# Shaping a nanobody against a Geotalea uraniireducens nucleoside phosphorylase

The target, pyrimidine/purine nucleoside phosphorylase: MSEFKNVTIIREANVYFNGGVTSRTIIFDSGCKKTLGVMMPGDYEFNTGSAELMEILSGDLDVLLPGADSWQTIKGGESFDVPANAAFKLKVKSLTDYCCSFLD

The starting nanobody (VHH): EVQLVESGGGLVQPGGSLRLSCAASGFTFSSYFMSWVRQAPGKGLEWIGRISPSGITDYNPSLKSLVTISRDNSKNTLYLQMNSLRAEDTATYYCAKEPPGTILYSPYDLDNLYWGQGTTVTVSS

In silico complex, binder last:
């Protein structure tokens, strides 16, 4: 739950927004991928191909999901789903540690 | 079919300004990150920057004082404004569509981009 065992880690980091968001890609034996990352305070946007589950391990952010009328506050220990083929926006309020899972 | 058509290139004097356009079709433009990339003669590809669907920009730090990326989602058009141009800015400039799932890929990884045809900018006195 707080650890992944026997995985492949892509050594090169993913770096977004000049270092505001960073991650590493984790590949499981099944072929499934996740990213483990950190977000500094700031405003960000990402889009999806496959649907995604964003788990916030620690931190504090607001998310604007596709079709939503208002921002939703997400804190450490919580998560949110993003539908496939959509964009979502983040207002990261404190240093945030996350895991992103890519769903088929 | 995805199509990206750049325009606005040409000859410009050192110190001058130029605005490039990229007309997009064949996909939901307003849902995708878009990038500008350039290639100087005999050189490799250089990422200029990207812009999110809602207009948040991310620039190559070495170029960020010289360029501004913008988009008009109602016209399916991406723009690159370049100022204070120098001879070393002579290049073919490409509009590119990024793949979805952007949290999975580094924006500096050019291998996954869908490329336009390019427009040539020559900076010469």

All structures and outcomes here are computational predictions, and none came from an assay. Residues are numbered sequentially along each chain, not by an antibody scheme.

The site lay mostly on the target's β-strands. The binder's CDR1 and CDR2 met target Y44, E45, F46 and N47, plus loop residue F17. CDR3 ran along target N47 and G49, rested against N14, V15 and Y16, and reached a hydrophobic patch formed by F46, M54, Y98 and F102. Each candidate was built from and compared with the template, meaning the best design so far.

## 1. P100G, G101N, Y105A and S106P

The first candidate carried four CDR3 changes. Originally, P100 touched target G49, the backbones of G101 and Y105 hydrogen-bonded to target N47 and Y16 respectively, and S106 lay against target N14.

It ranked far better and became the template. Binder G100 made backbone hydrogen bonds with target T48 and G49. N101 nestled against target T48, G49 and F102, bonding to E52 and the backbone of G49 and S50. A105 kept the backbone bond to target Y16, which P106 now also touched, and Y108 gained bonds to the target backbone at A13 and V15. Glycine's flexibility may have helped place the asparagine amide, which can both donate and accept hydrogen bonds, but no single change can be credited.

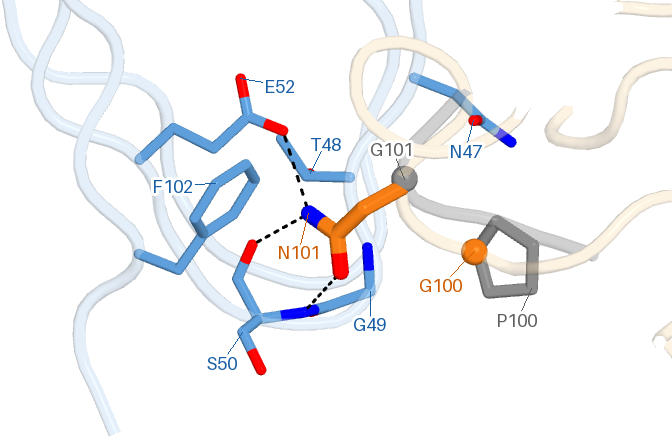
G101N and P100G near target N47, G49 and E52, with old side chains gray, new ones orange and target residues blue. Each close-up shows one of several predicted models, with close polar atoms joined by dashes; the discussion ignores those that don't recur across predictions.

## 2. I56L

Binder I56, in CDR2, rested on target F17 and Y44. With leucine the candidate ranked about the same, so the template stayed. Leucine reached both rings, suggesting that either branching pattern suited this spot, although binder P53 lost touch with target E45.

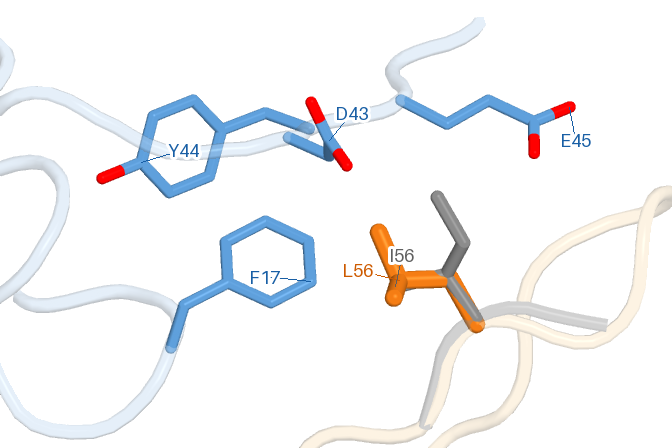
I56L beside target F17 and Y44.

## 3. S52E

This change put glutamate at binder S52, a CDR2 serine that hydrogen-bonded to target E45. The candidate ranked far worse. No reliable binding arrangement emerged, but a longer, negatively charged side chain would probably crowd and repel the target's glutamate.

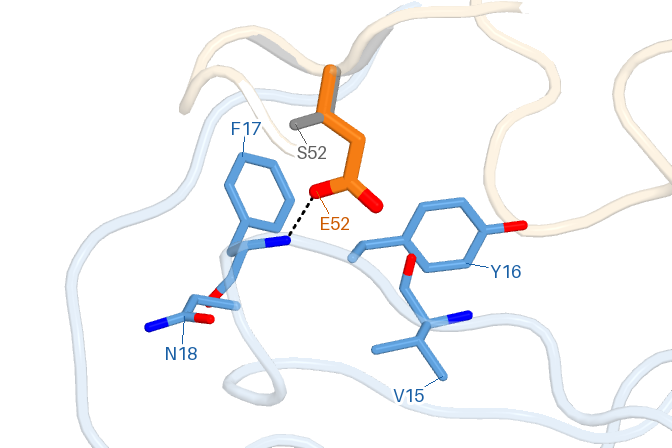
S52E with target V15 to N18, the old binder overlaid on the new pose.

## 4. P53Y

Next along CDR2, P53 leaned on target E45. Tyrosine there ranked far worse. It reached target A87 and K89 as well as E45, but binder S54 lost its backbone bond to target E45, and I56 left target Y44. Proline may have held the loop in a shape worth more than the added contacts.

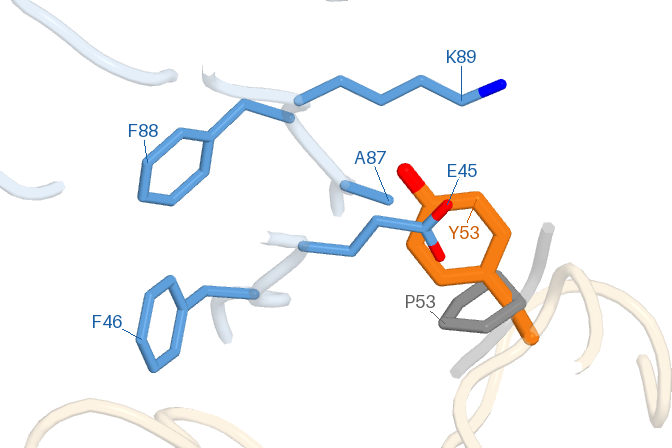
P53Y near target E45, A87 and K89.

## 5. N101Y

Tyrosine replaced binder N101, which bonded to target G49, S50 and E52. This ranked far worse, and the binder could not be placed with confidence. The ring was probably too large for that polar niche and unable to copy the amide's bonds.

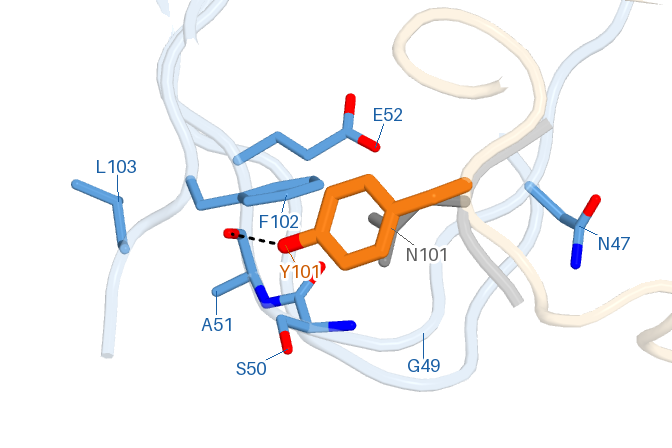
N101Y with target G49, S50, E52 and F102.

## 6. S31H, P99K, N101D and Y108D

In the template, S31 in CDR1 and P99 in CDR3 only grazed target N47. N101 bonded to target G49, S50 and E52, and Y108 to the backbone of target A13 and V15.

Together, the changes ranked far worse. H31 reached target N85 and A86, while K99 and D108 found no lasting partner. D101 kept the bonds to the target backbone but brought a negative charge close to target E52. Repulsion and the lost Y108 contacts were both plausible causes, though neither was isolated.

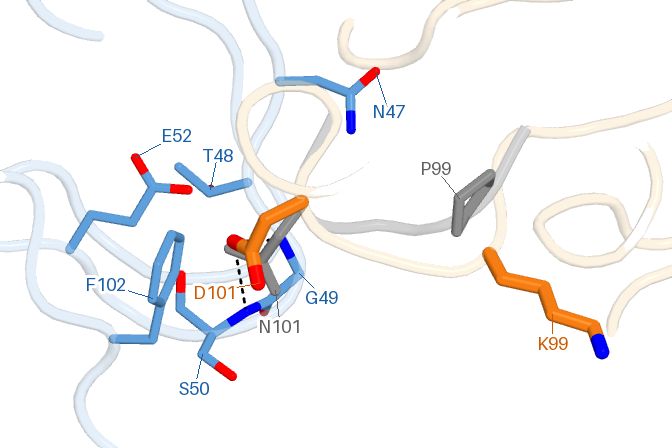
N101D and P99K near target N47, G49, S50 and E52.

## 7. T102S

Binder T102, in CDR3, held target N47 through backbone and side-chain hydrogen bonds, and its backbone also bonded to target Y16. Serine, just a methyl group smaller, ranked far worse. Most of those bonds survived, so the local contacts did not explain the drop. Threonine's branching may have steadied the loop; farther away, binder F33 lost contact with target N47, and I56 with target F17.

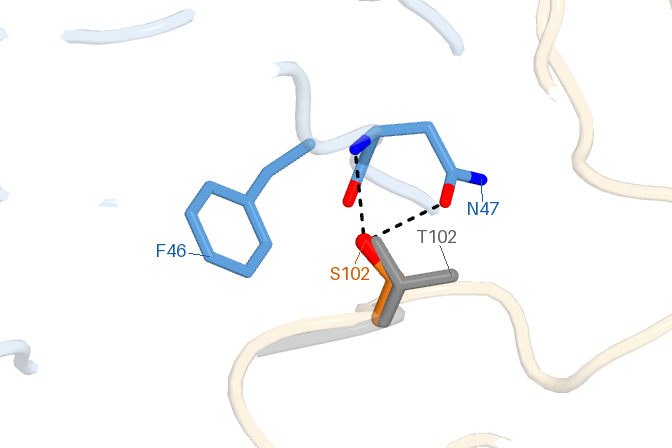
T102S beside target F46 and N47.

## 8. S52R

Arginine took the place of binder S52, the partner of target E45. The result ranked far worse and gave no trustworthy pose. Although its charge complemented the target's glutamate, arginine likely needed more room than the position offered.

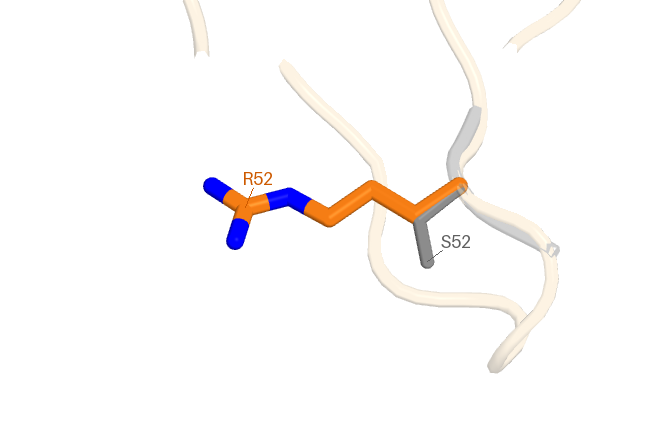
S52R with the old binder overlaid on the new pose and no target residue near enough to draw.

## 9. I103Y

Binder I103 projected from CDR3 into the patch of target F46, M54, Y98, C100 and F102. The tyrosine candidate ranked far worse. Its new side chain hydrogen-bonded to target E52 but no longer met M54 or Y98, and binder I56 came away from target F17 and Y44. The larger, more polar ring seemingly fitted the patch poorly and shifted the binder.

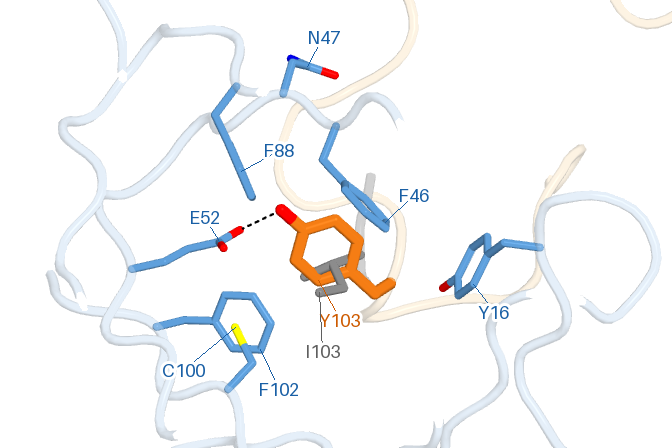
I103Y among target Y16, F46, E52 and F102.

## 10. S31H, I56D, N101Y and P106G

These changes spanned all three CDRs. Binder S31 had brushed target N47, I56 had covered target F17 and Y44, N101 had bonded to target G49, S50 and E52, and P106 had rested on target N14 and Y16.

The combination ranked far worse, with no dependable pose to inspect. N101Y had been damaging alone and may have been enough, so the effects of the others stayed unknown.

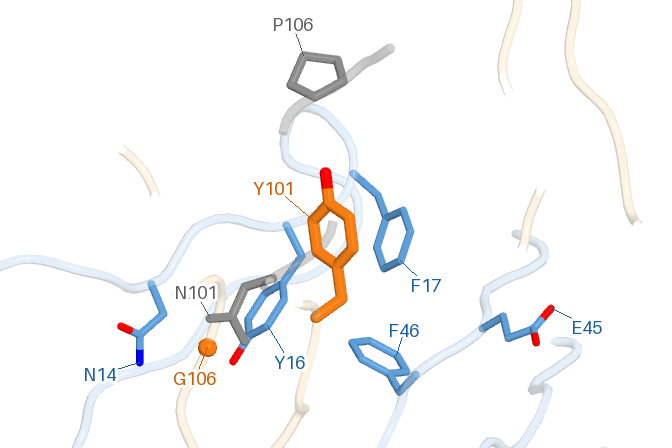
N101Y and P106G with target N14, Y16 and F46, the old binder overlaid on the new pose.

## 11. Y32L

Binder Y32, in CDR1, made only glancing contact with target N47 and N85. Leucine ranked slightly better and was carried into the template. L32 still just skimmed target N47. Elsewhere, binder D58 gained contact with target Y16, while T102 lost some of its bonding to target N47. These shifts offered no clear reason for the small gain.

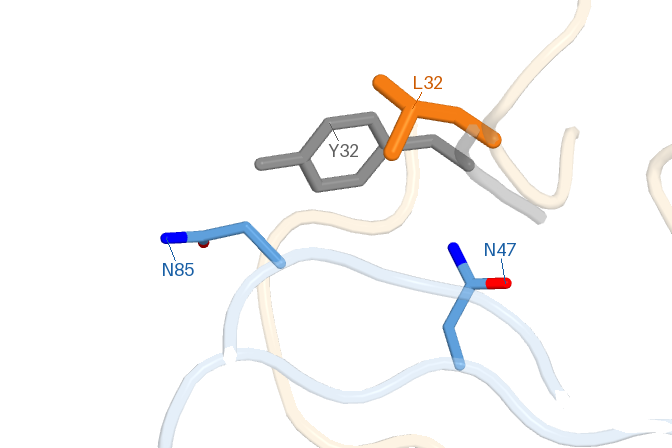
Y32L near target N47 and N85.

## 12. I56L

Leucine was tried on the updated template at binder I56, which still lay against target F17 and Y44. The ranking hardly moved, and isoleucine was retained. Both aromatic contacts persisted, again suggesting tolerance for a similar hydrophobic residue, even though neighbouring P53 and S54 loosened their hold on target E45.

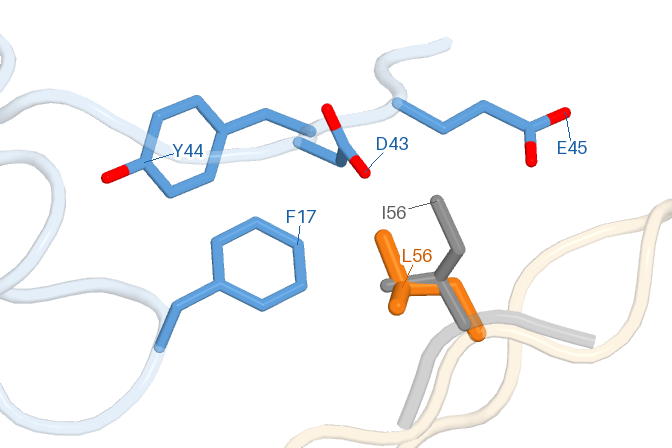
I56L with target F17, D43, Y44 and E45.

## 13. T57Y, N101V, P106I and P107V

Binder T57, in CDR2, scarcely reached target F17. In CDR3, N101 bonded to target G49, S50 and E52, and both prolines lay on target Y16, with P106 also meeting target N14.

This candidate ranked far worse. Y57 stayed peripheral, I106 kept contact with target Y16, and V107 had no stable contact. V101 sat by target F46 and N47, without the asparagine's bonds. Losing that polar network, the prolines' rigidity or both could have been responsible.

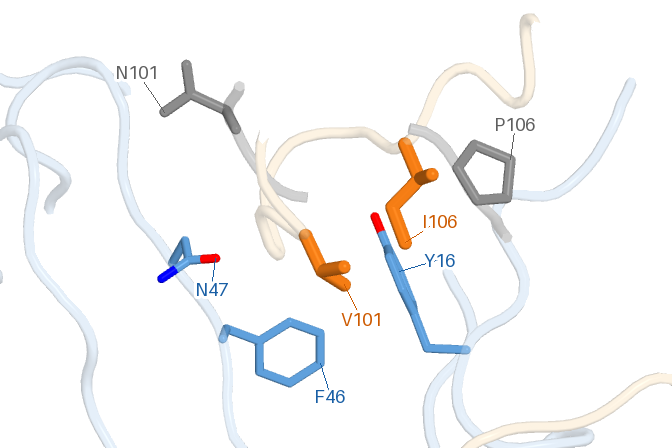
N101V and P106I near target Y16, F46 and N47, the old binder overlaid on the new pose.

## 14. I103Y

Tyrosine again replaced binder I103, which in this template touched target F46, M54, Y98 and F102. It ranked far worse, and this time the binder's placement was uncertain. The repeat strengthened the inference that the patch suited a compact aliphatic side chain.

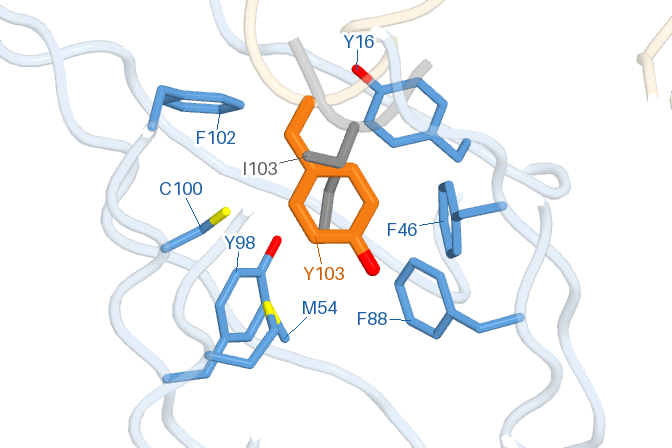
I103Y with target F46, M54, Y98 and F102.

## 15. F33Y

Binder F33, in CDR1, lay across target E45, F46 and N47. With a hydroxyl added, the candidate ranked slightly better and became the template. Y33 gave up contact with target F46 but stayed against E45 and N47. It hydrogen-bonded to the backbone of target E45, and its own backbone bonded to target N47. Framework residue P61 also met target N18. The gain plausibly came from satisfying a backbone polar group while keeping the aromatic ring.

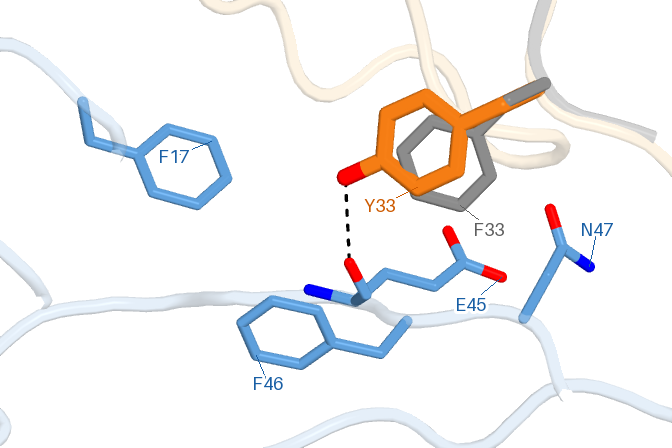
F33Y beside target E45, F46 and N47.

## 16. L32Y, N101D, I103L and P106S

Binder L32 had only brushed target N47, whereas N101 had bonded to target G49, S50 and E52. I103 had occupied the hydrophobic patch, and P106 had touched target N14 and Y16.

The set ranked far worse. Y32 remained marginal, and D101 again placed like charge near target E52. L103 traded target Y98 for F88, S106 lost target Y16, and binder Y108 lost its bonds to the target backbone. Charge repulsion was a reasonable suspect, but its share could not be separated from the rest.

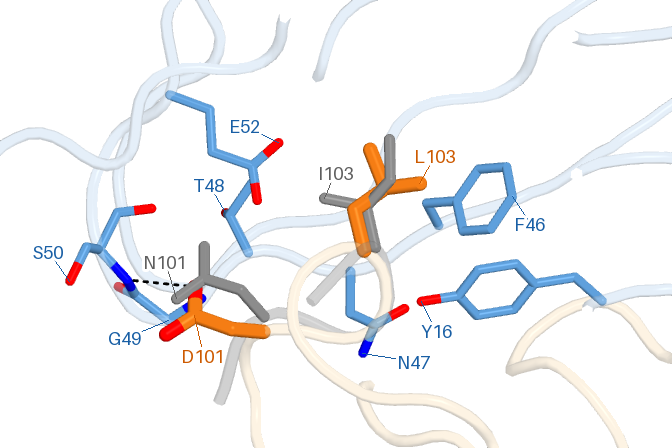
I103L and N101D near target F46, G49, S50 and E52.

## 17. S52R

Arginine was tested once more at binder S52, still bonded to target E45. The candidate ranked far worse and yielded no convincing pose. Since long side chains of either charge had fared badly here, size was the likelier problem.

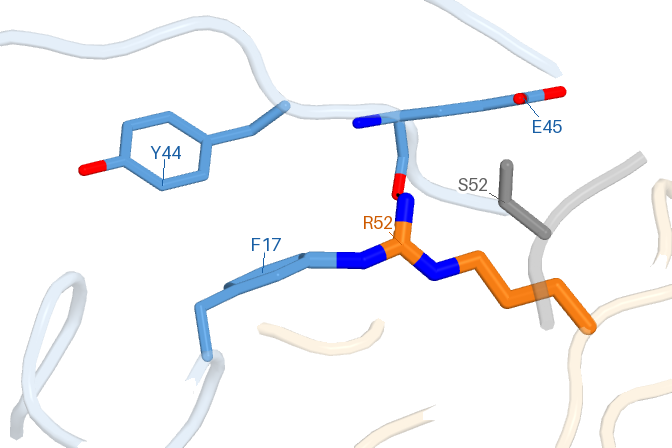
S52R with target F17, Y44 and E45.

## What the predictions favor

The best design was candidate 15, which ranked far better than the start and carried Y32L, F33Y, P100G, G101N, Y105A and S106P.

Its sequence: EVQLVESGGGLVQPGGSLRLSCAASGFTFSSLYMSWVRQAPGKGLEWIGRISPSGITDYNPSLKSLVTISRDNSKNTLYLQMNSLRAEDTATYYCAKEPGNTILAPPYDLDNLYWGQGTTVTVSS

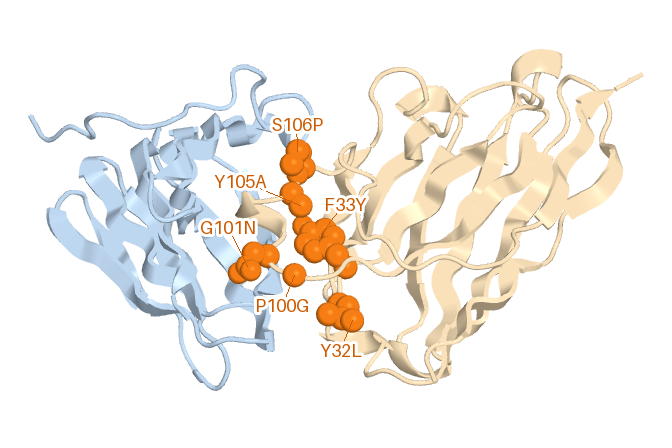
The whole final complex, with the target pale blue, the binder pale orange and side chains that differ from the start as orange spheres.

The predictions favor a CDR3 that pairs with the target backbone from N47 to S50. In the best design, that meant glycine at binder position 100, a neutral asparagine at 101 beside target E52, and threonine at 102. I103 supplied an aliphatic side chain for the hydrophobic patch, while P106, P107 and Y108 covered target A13 to Y16. The large gain belonged to the four CDR3 changes as a group.

Around target E45, the predictions favor a small hydrogen-bonding serine at binder 52, proline at 53 and, slightly, tyrosine at 33. Either isoleucine or leucine served at 56 against target F17 and Y44, and leucine had a small, unexplained edge at 32.

They argue against long charged residues at binder 52, tyrosine at 53, 101 or 103, and serine at 102. Aspartate at 101 also looked unfavorable, though it was only tested alongside other changes.